The binder covers a mostly helical surface of a NIPSNAP domain-containing protein from the TACK group, along with a neighboring strand. Charged side chains on this surface lie beside a nonpolar patch of alanine, valine, leucine and phenylalanine.

Target sequence: MTVFIVRTYVVKPDKLKEHNEWGKKLVALMKKQPRLFRGAKSMRVLSHKYGGKVGGFTAMWKFDSLADAEQWERGFVEVKESAELRAAFLSLIVPGSYSECIWEPVRTVNRKPKKPYTR

Starting binder, a 70-residue minibinder: SARFSLYGLLWHIIGWIVASKMSKKKKAEFEARYEDLLRRLDEAMAAGDQEAMAQLRQEMQQVLDEVQAQ

Predicted structure:
């Protein structure tokens, strides 16, 4: 069953450049350890334009299953460099603004892809 | 599932330990508790032990609260 990890947060106004650089470092870390992070099928980071939170961002990560999402999250606790990356992230956001959810698609409204993904 | 959120909680804990302005000795003590929790979580996951996972969640929340109080 497809699932999404959804992380919403507010970036401090004077840290927007650092947030962009942090995102590049996160992607690079995952690419260096592809066996640990292959489970993530796609990623989107969205800035809240209207509604939501002023200066807010939402990162959405798609997985083919909860098991793939679990393995992906396990990868971050396996790679010691990720702890410093998480600490840097915490310094860039407004304290208390972070939330994390797991969502499922509504099957009666959303259609599954008819062809296998090619990586 | 409770299994998924526990690894995320551990990553959150270690991030706070690294970010905190506590002494090197205190950080090492929290890091040791983190490593023990991770080892026990891997074992509970491998065993399918839901009761151990529930206990670990409570202990992880306690460690997080203690780190954040530093």
């Amino acid at each position: 069953m497809t699932v999404f990890i959804v992380r919403t947060y507010v970036v401090k106004p004077d840290k927007l450049k650092e947030h962009n650089e942090w995102g590049k470092k996160l992607v690079a870390l995952m690419k260096k350890q592809p066996r640990l992070f292959r489970g993530a099928k796609s990623m989107r980071v969205l800035s809240h334009k209207y509604g939501g939170k002023v200066g807010g961002f939402t990162a959405m990560w798609k997985f083919d299953s909860l098991a793939d999402a679990e393995q992906w999250e396990r990868g971050f606790v396996e790679v010691k460099e990720s702890a410093e990356l998480r600490a840097a992230f915490l310094s860039l956001i407004v304290p208390g603004s972070y939330s994390e959810c797991i969502w499922e698609p509504v099957r009666t409204v959303n259609r599954k892809p008819k062809k296998p993904y090619t990586r | 599932s409770a299994r998924f959120s526990l690894y995320g909680l551990l990553w959150h804990i270690i991030g706070w330990i690294v970010a905190s302005k506590m002494s090197k000795k205190k950080k090492a003590e929290f890091e040791a508790r983190y490593e023990d929790l991770l080892r026990r979580l891997d074992e509970a996951m491998a065993a399918g032990d839901q009761e151990a996972m529930a206990q670990l969640r409570q202990e992880m929340q306690q460690v997080l609260d203690e780190v954040q109080a530093q």

All structures and binding changes described here are computed predictions, not experimental observations. Each variant mutates the best design so far, initially the starting binder, and is compared with it.

## Variant 1: E35D

Binder E35, in helix 2, only grazes target K80. What does shortening it to aspartate do?

Result: Predicted binding is reduced, and E35 stays. The variant cannot be placed confidently on the target, and so faint an original contact does little to explain the loss.

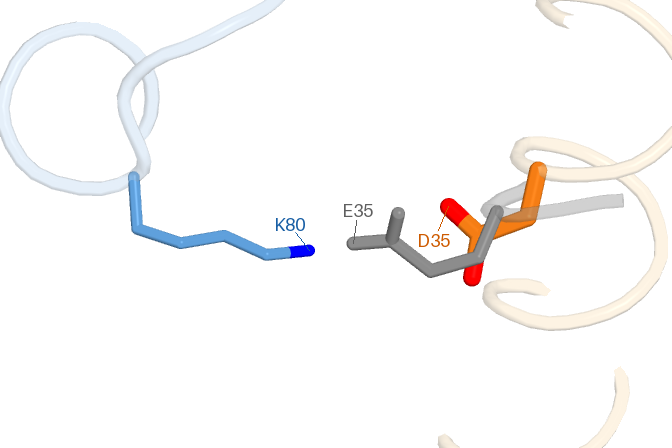
E35D is shown near target K80, with the old side chain gray, the new one orange and the target residue blue. Only one of the repeated predictions is pictured each time, with dashes for its possible hydrogen bonds; some don't hold up in repeat predictions, and the text doesn't count them.

## Variant 2: M45R

Binder M45, also in helix 2, makes no consistent contact with the target. How does arginine compare?

Result: Predicted binding is improved, and M45R is carried forward. R45 rests against target E70 and forms a salt bridge with it, while binder Y7 also gains contact with E70. The long, positive side chain probably helps by pairing with a charge that methionine cannot complement.

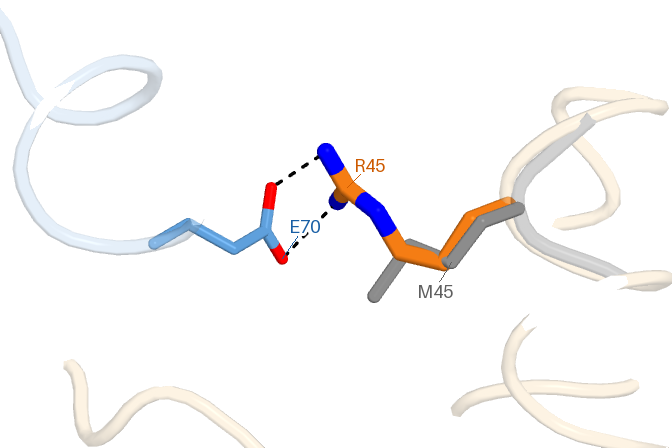
M45R is shown with target E70.

## Variant 3: S5N

Binder S5, in the opening loop, lies against target E70 and hydrogen-bonds to target E73. What happens with asparagine here?

Result: The mutation is expected to hurt, so S5 stays. N5 loses the hydrogen bond and only brushes target E73 and I102. Its larger amide probably cannot adopt the geometry of serine's compact hydroxyl.

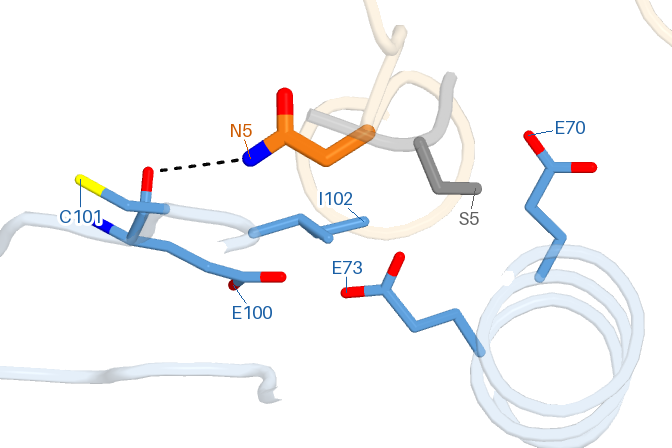
S5N is shown with target E70, E73 and E100 to I102.

## Variant 4: D42E

Binder D42, in helix 2, forms a salt bridge with target R74. What follows from keeping the charge but adding a carbon?

Result: Predicted binding is greatly reduced, and D42 is retained. No reliable binding arrangement emerges. The salt bridge may depend on aspartate's shorter reach as well as its charge.

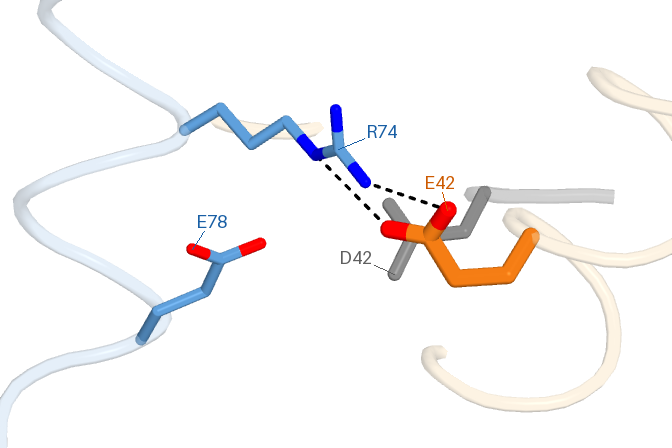
D42E is shown with target R74 and E78.

## Variant 5: G15M

Binder G15, in helix 1, lightly touches target A83, R86, A87 and L90. How does adding a methionine side chain affect this spot?

Result: It is predicted to be highly damaging, and glycine stays. The modelled placement becomes uncertain. Glycine likely lets the binder and target helices approach closely, leaving little room for methionine.

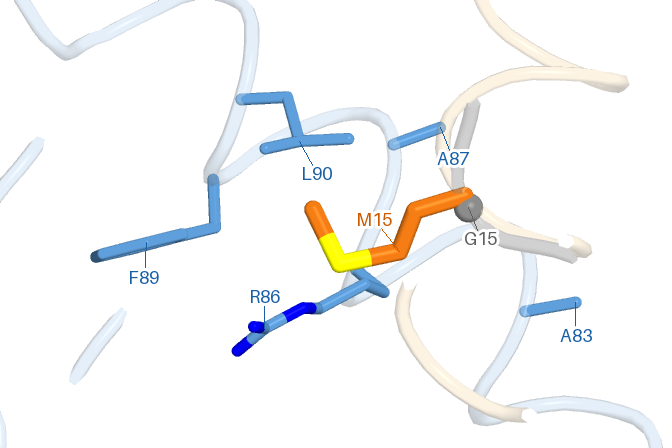
G15M is overlaid on the earlier design's pose, near target A83, R86, A87, F89 and L90.

## Variant 6: Y7F

Binder Y7, in helix 1, lies against target E70, E73 and R74. What is the effect of removing its hydroxyl?

Result: The variant is a much poorer predicted binder and is dropped. F7 keeps those contacts and adds target V77, but binder R45 no longer packs against target E70. The hydroxyl may suit these charged surroundings, though no specific hydrogen bond to the target accounts for the loss.

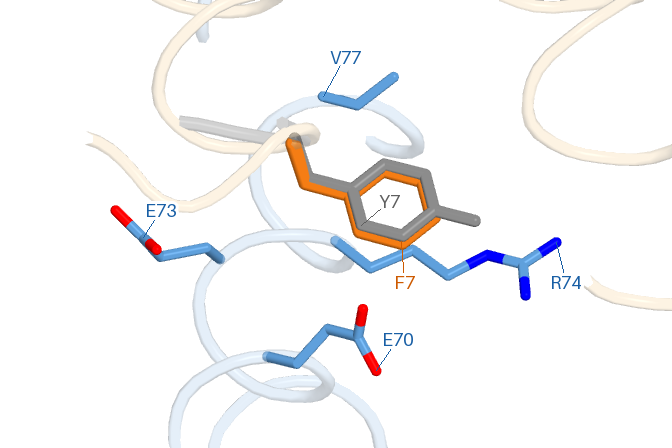
Y7F is shown with target E70, E73, R74 and V77.

## Variant 7: Y7M

What if the same binder tyrosine, set against target E70, E73 and R74, becomes a flexible methionine?

Result: The change is predicted to be strongly deleterious, so Y7 remains. The complex cannot be modelled with confidence. Together with Y7F, this suggests that nonpolar bulk is no substitute for tyrosine's polar-tipped ring.

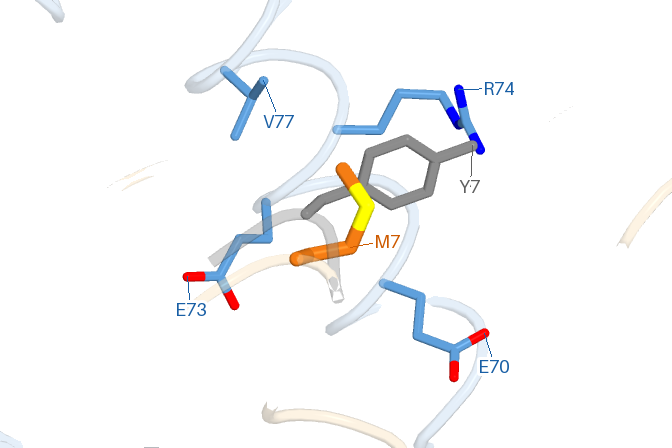
Y7M is shown with target E70, E73, R74 and V77.

## Variant 8: L10F

Binder L10, in helix 1, just reaches target V77. How does a larger, aromatic side chain fare?

Result: It is expected to hurt considerably, and L10 is kept. The binder has no dependable position on the target. A rigid ring may crowd the interface or disturb packing between the binder's own helices.

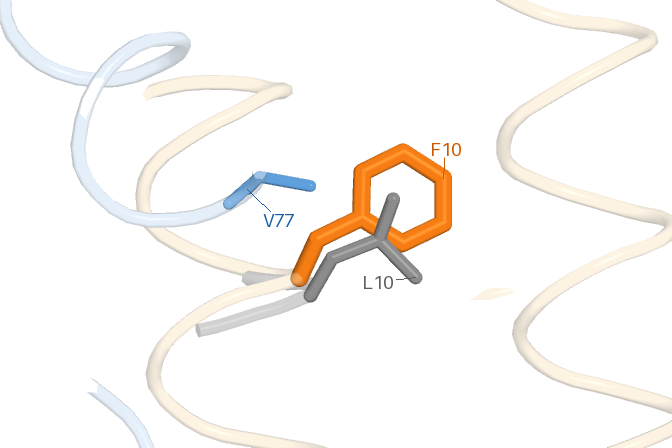
L10F is shown with target V77.

## Variant 9: S1T

Binder S1, at the tip of the opening loop, has no lasting target contact. What does threonine's extra methyl group do?

Result: The mutation is predicted to be beneficial and joins M45R in the best design so far. T1 has no lasting target contact either, so the contacts do not explain the gain.

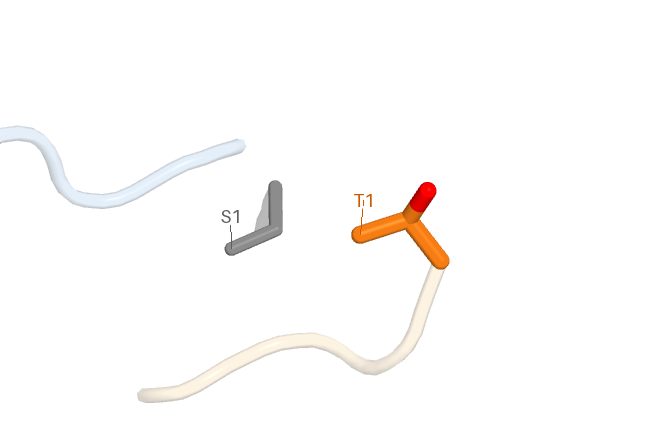
S1T is shown with the old binder overlaid on the new pose and no target residue close enough to draw.

## Variant 10: R3I+F4P

In the best design so far, binder loop residue R3 rests on target E100, while binder F4 only skims target I102. What happens when they become isoleucine and proline?

Result: This is a better predicted binder, and both mutations are carried forward. I3 lies against target Y98 and E100, P4 meets target E100, C101 and I102, and binder S5 gains packing against target E73. A stiffer loop may settle more neatly along the target strand, but neither mutation can be credited alone.

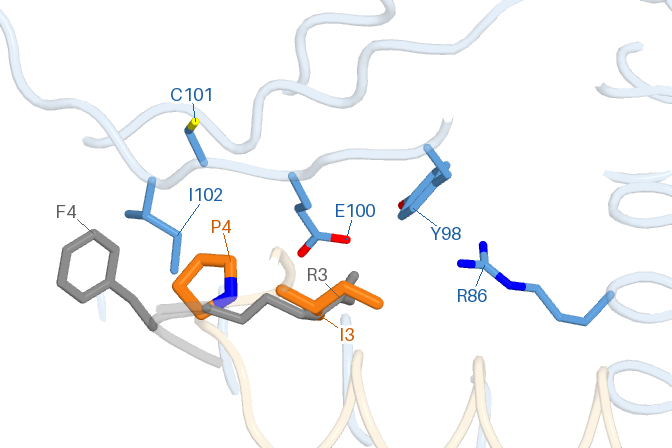
R3I+F4P is shown with target R86, Y98, E100, C101 and I102.

## Variant 11: W11D

Binder W11, in helix 1, nestles against target F76, S82 and R86, hydrogen-bonding to both the backbone and side chain of S82. How does aspartate perform here?

Result: Predicted binding is sharply reduced, and W11 stays. No convincing bound arrangement is found. Aspartate probably leaves the ring's space unfilled and puts a charge in partly nonpolar surroundings.

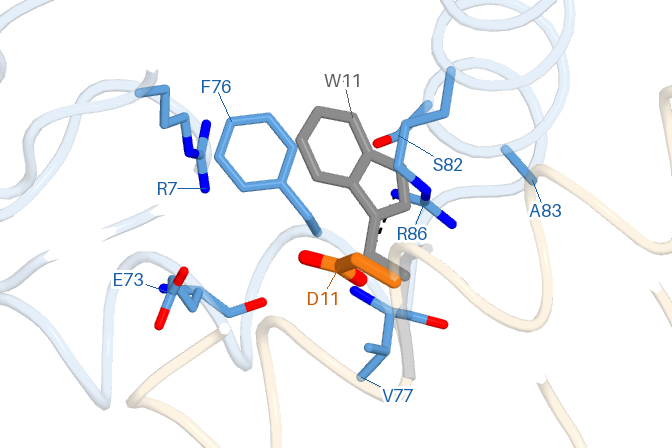
W11D is shown with target residues including F76, S82 and R86.

## Variant 12: Y7N+Y34L

Binder Y7 contacts target E70, E73 and R74, while binder Y34, in helix 2, grazes target V77. What do asparagine and leucine do in their respective places?

Result: The pair is predicted to be very damaging, and both tyrosines remain. The bound position is uncertain. Losing Y7 could suffice, given the earlier substitutions there, but the effect of Y34L cannot be separated.

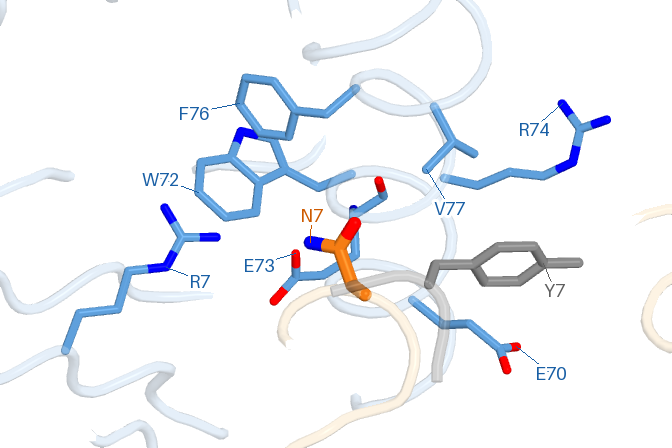
Y7N is overlaid on the earlier design's pose, near target residues including E70, E73 and R74.

## Variant 13: L38A

Binder L38, in helix 2, presses against target V77. What comes of trimming it to alanine?

Result: Predicted binding is much reduced, so L38 is retained. A38 makes no consistent target contact. Binder Y7 now touches target V77, and binder S5 trades packing for a hydrogen bond with target E73. These shifts apparently cannot replace leucine's hydrophobic cover over V77.

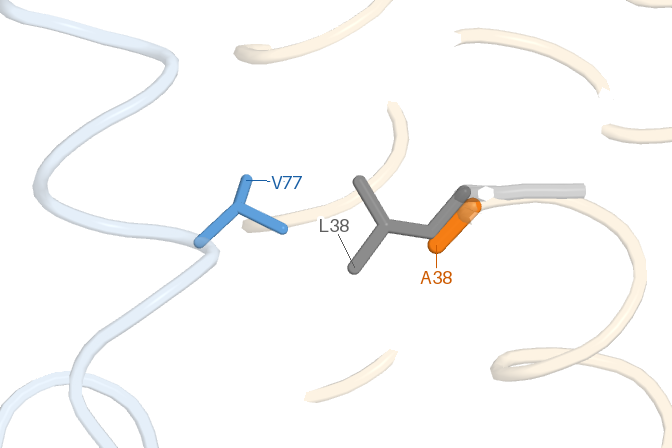
L38A is shown with target V77.

## Variant 14: H12V

Binder H12, in helix 1, hydrogen-bonds to target R86. How does nonpolar valine compare?

Result: Valine gives a far poorer predicted binder and is not kept. V12 only brushes target R86, and binder S5 loses its packing against target E73. The missing hydrogen bond is a likely cause, perhaps compounded by valine's low helix propensity.

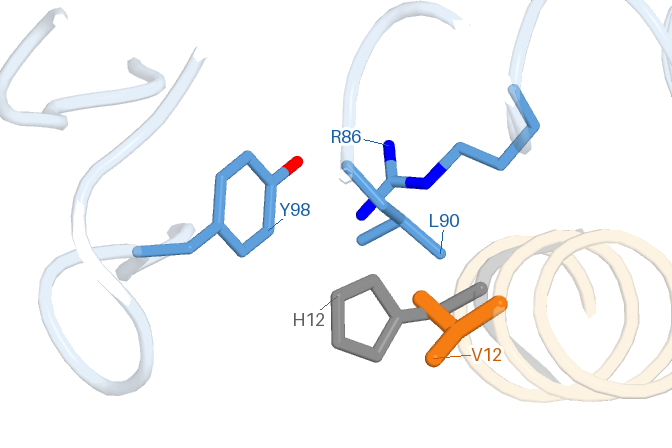
H12V is shown with target R86, L90 and Y98.

## Variant 15: L10Y

Binder L10 makes only glancing contact with target V77. What happens with tyrosine, which brings both a ring and a hydroxyl?

Result: The mutation is predicted to be highly deleterious, and leucine stays. As with L10F, the binder cannot be positioned reliably, suggesting that this site accommodates aromatic rings poorly.

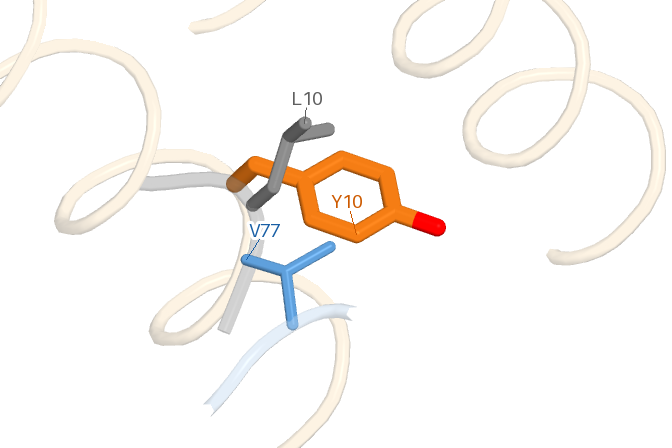
L10Y is shown with target V77.

## Variant 16: V18D

Binder V18, in helix 1, sits against target E84 and A87. What is the effect of a similarly sized but charged aspartate?

Result: It is expected to hurt severely, so V18 remains. The model gives no trustworthy placement. Aspartate likely sacrifices nonpolar contact with target A87 and is repelled by target E84.

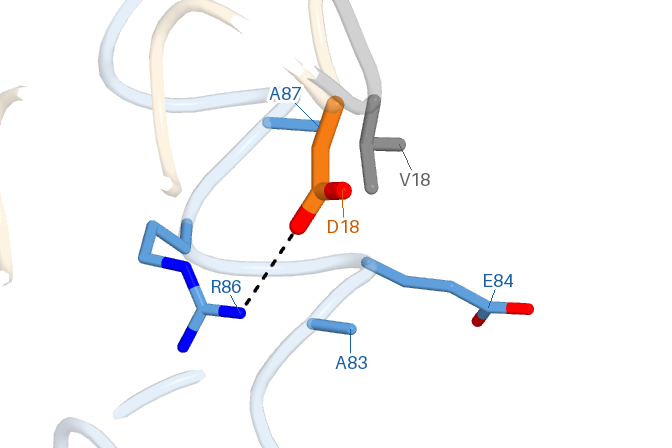
V18D is shown with target A83, E84, R86 and A87.

## Variant 17: W11F

Binder W11 contacts target F76, S82 and R86 and hydrogen-bonds to S82. How does a smaller aromatic ring fare?

Result: Predicted binding is greatly reduced, and tryptophan is kept. F11 retains those neighbors and adds target V77, but loses the hydrogen bonds. Binder Y34 gains a hydrogen bond to the V77 backbone, and binder S5 swaps packing for one with target E73. Tryptophan's ring NH and broader surface probably outweigh these additions.

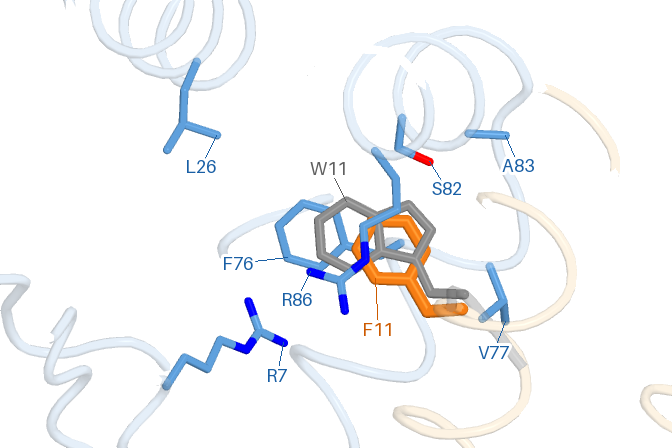
W11F is shown with target residues including F76, V77, S82 and R86.

## Variant 18: P4F+W11F

Binder P4 rests on target E100, C101 and I102, and binder W11 engages target F76, S82 and R86. What if both become phenylalanine?

Result: The combination is predicted to be strongly damaging and is dropped. F4 contacts target I102 and forms a backbone hydrogen bond with target E100, while binder T1 reaches target Y98. Binder F11, Y34 and S5 behave as with W11F alone. That mutation could explain the loss, leaving the effect of P4F unclear.

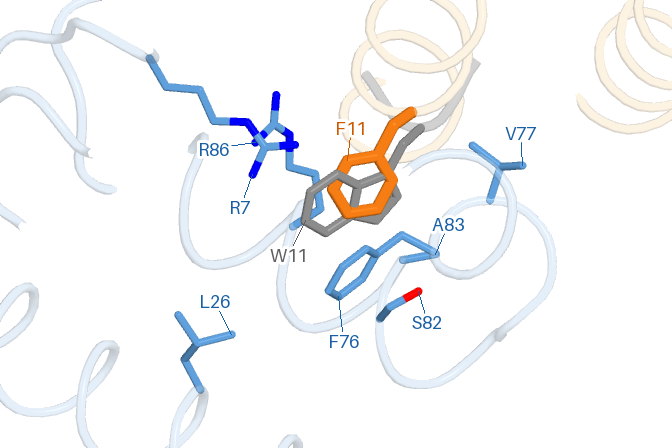
W11F in the double mutant is shown with target residues including F76, V77, S82 and R86.

## The overall best design

The best design carries S1T+R3I+F4P+M45R. It is a far better predicted binder than the start, with a confidently modelled interface.

Final sequence: TAIPSLYGLLWHIIGWIVASKMSKKKKAEFEARYEDLLRRLDEARAAGDQEAMAQLRQEMQQVLDEVQAQ

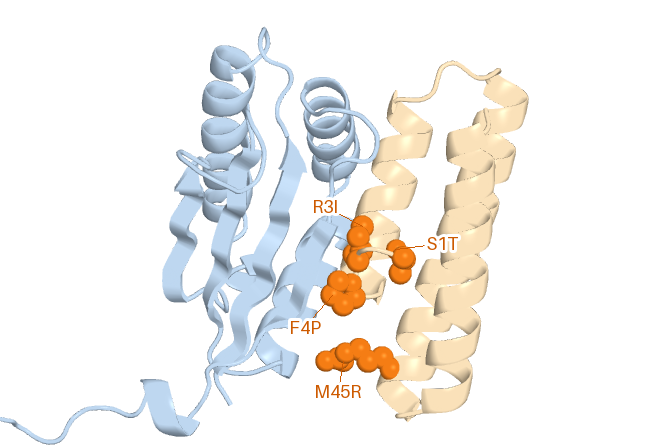
The final complex is shown with the target pale blue, the binder pale orange and side chains that differ from the start as orange spheres.

The predictions favor a binder whose first helix fits closely against the target and presents rings with polar groups. Binder Y7 lies among target E70, E73 and R74, binder W11 hydrogen-bonds to target S82, and binder H12 does so to target R86. Glycine is favored over methionine at binder position 15, and nonpolar valine over aspartate at 18. Binder I14, W16 and A19 cover target A83, L90 and A87, although no variant tests them.

In helix 2, the predictions favor hydrophobic L38 against target V77, short, acidic D42 opposite target R74, and long, basic R45 opposite target E70. In the binder's opening loop, they favor a small polar S5 and the I3 and P4 pair along the target strand, where binder A2 makes a backbone hydrogen bond with target E100.

The predictions disfavor aromatic rings at binder position 10, bulk at 15, negative charge at 18, and stripping the polar groups from 7, 11 or 12. Even conservative mutations such as D42E, Y7F and W11F are expected to hurt greatly.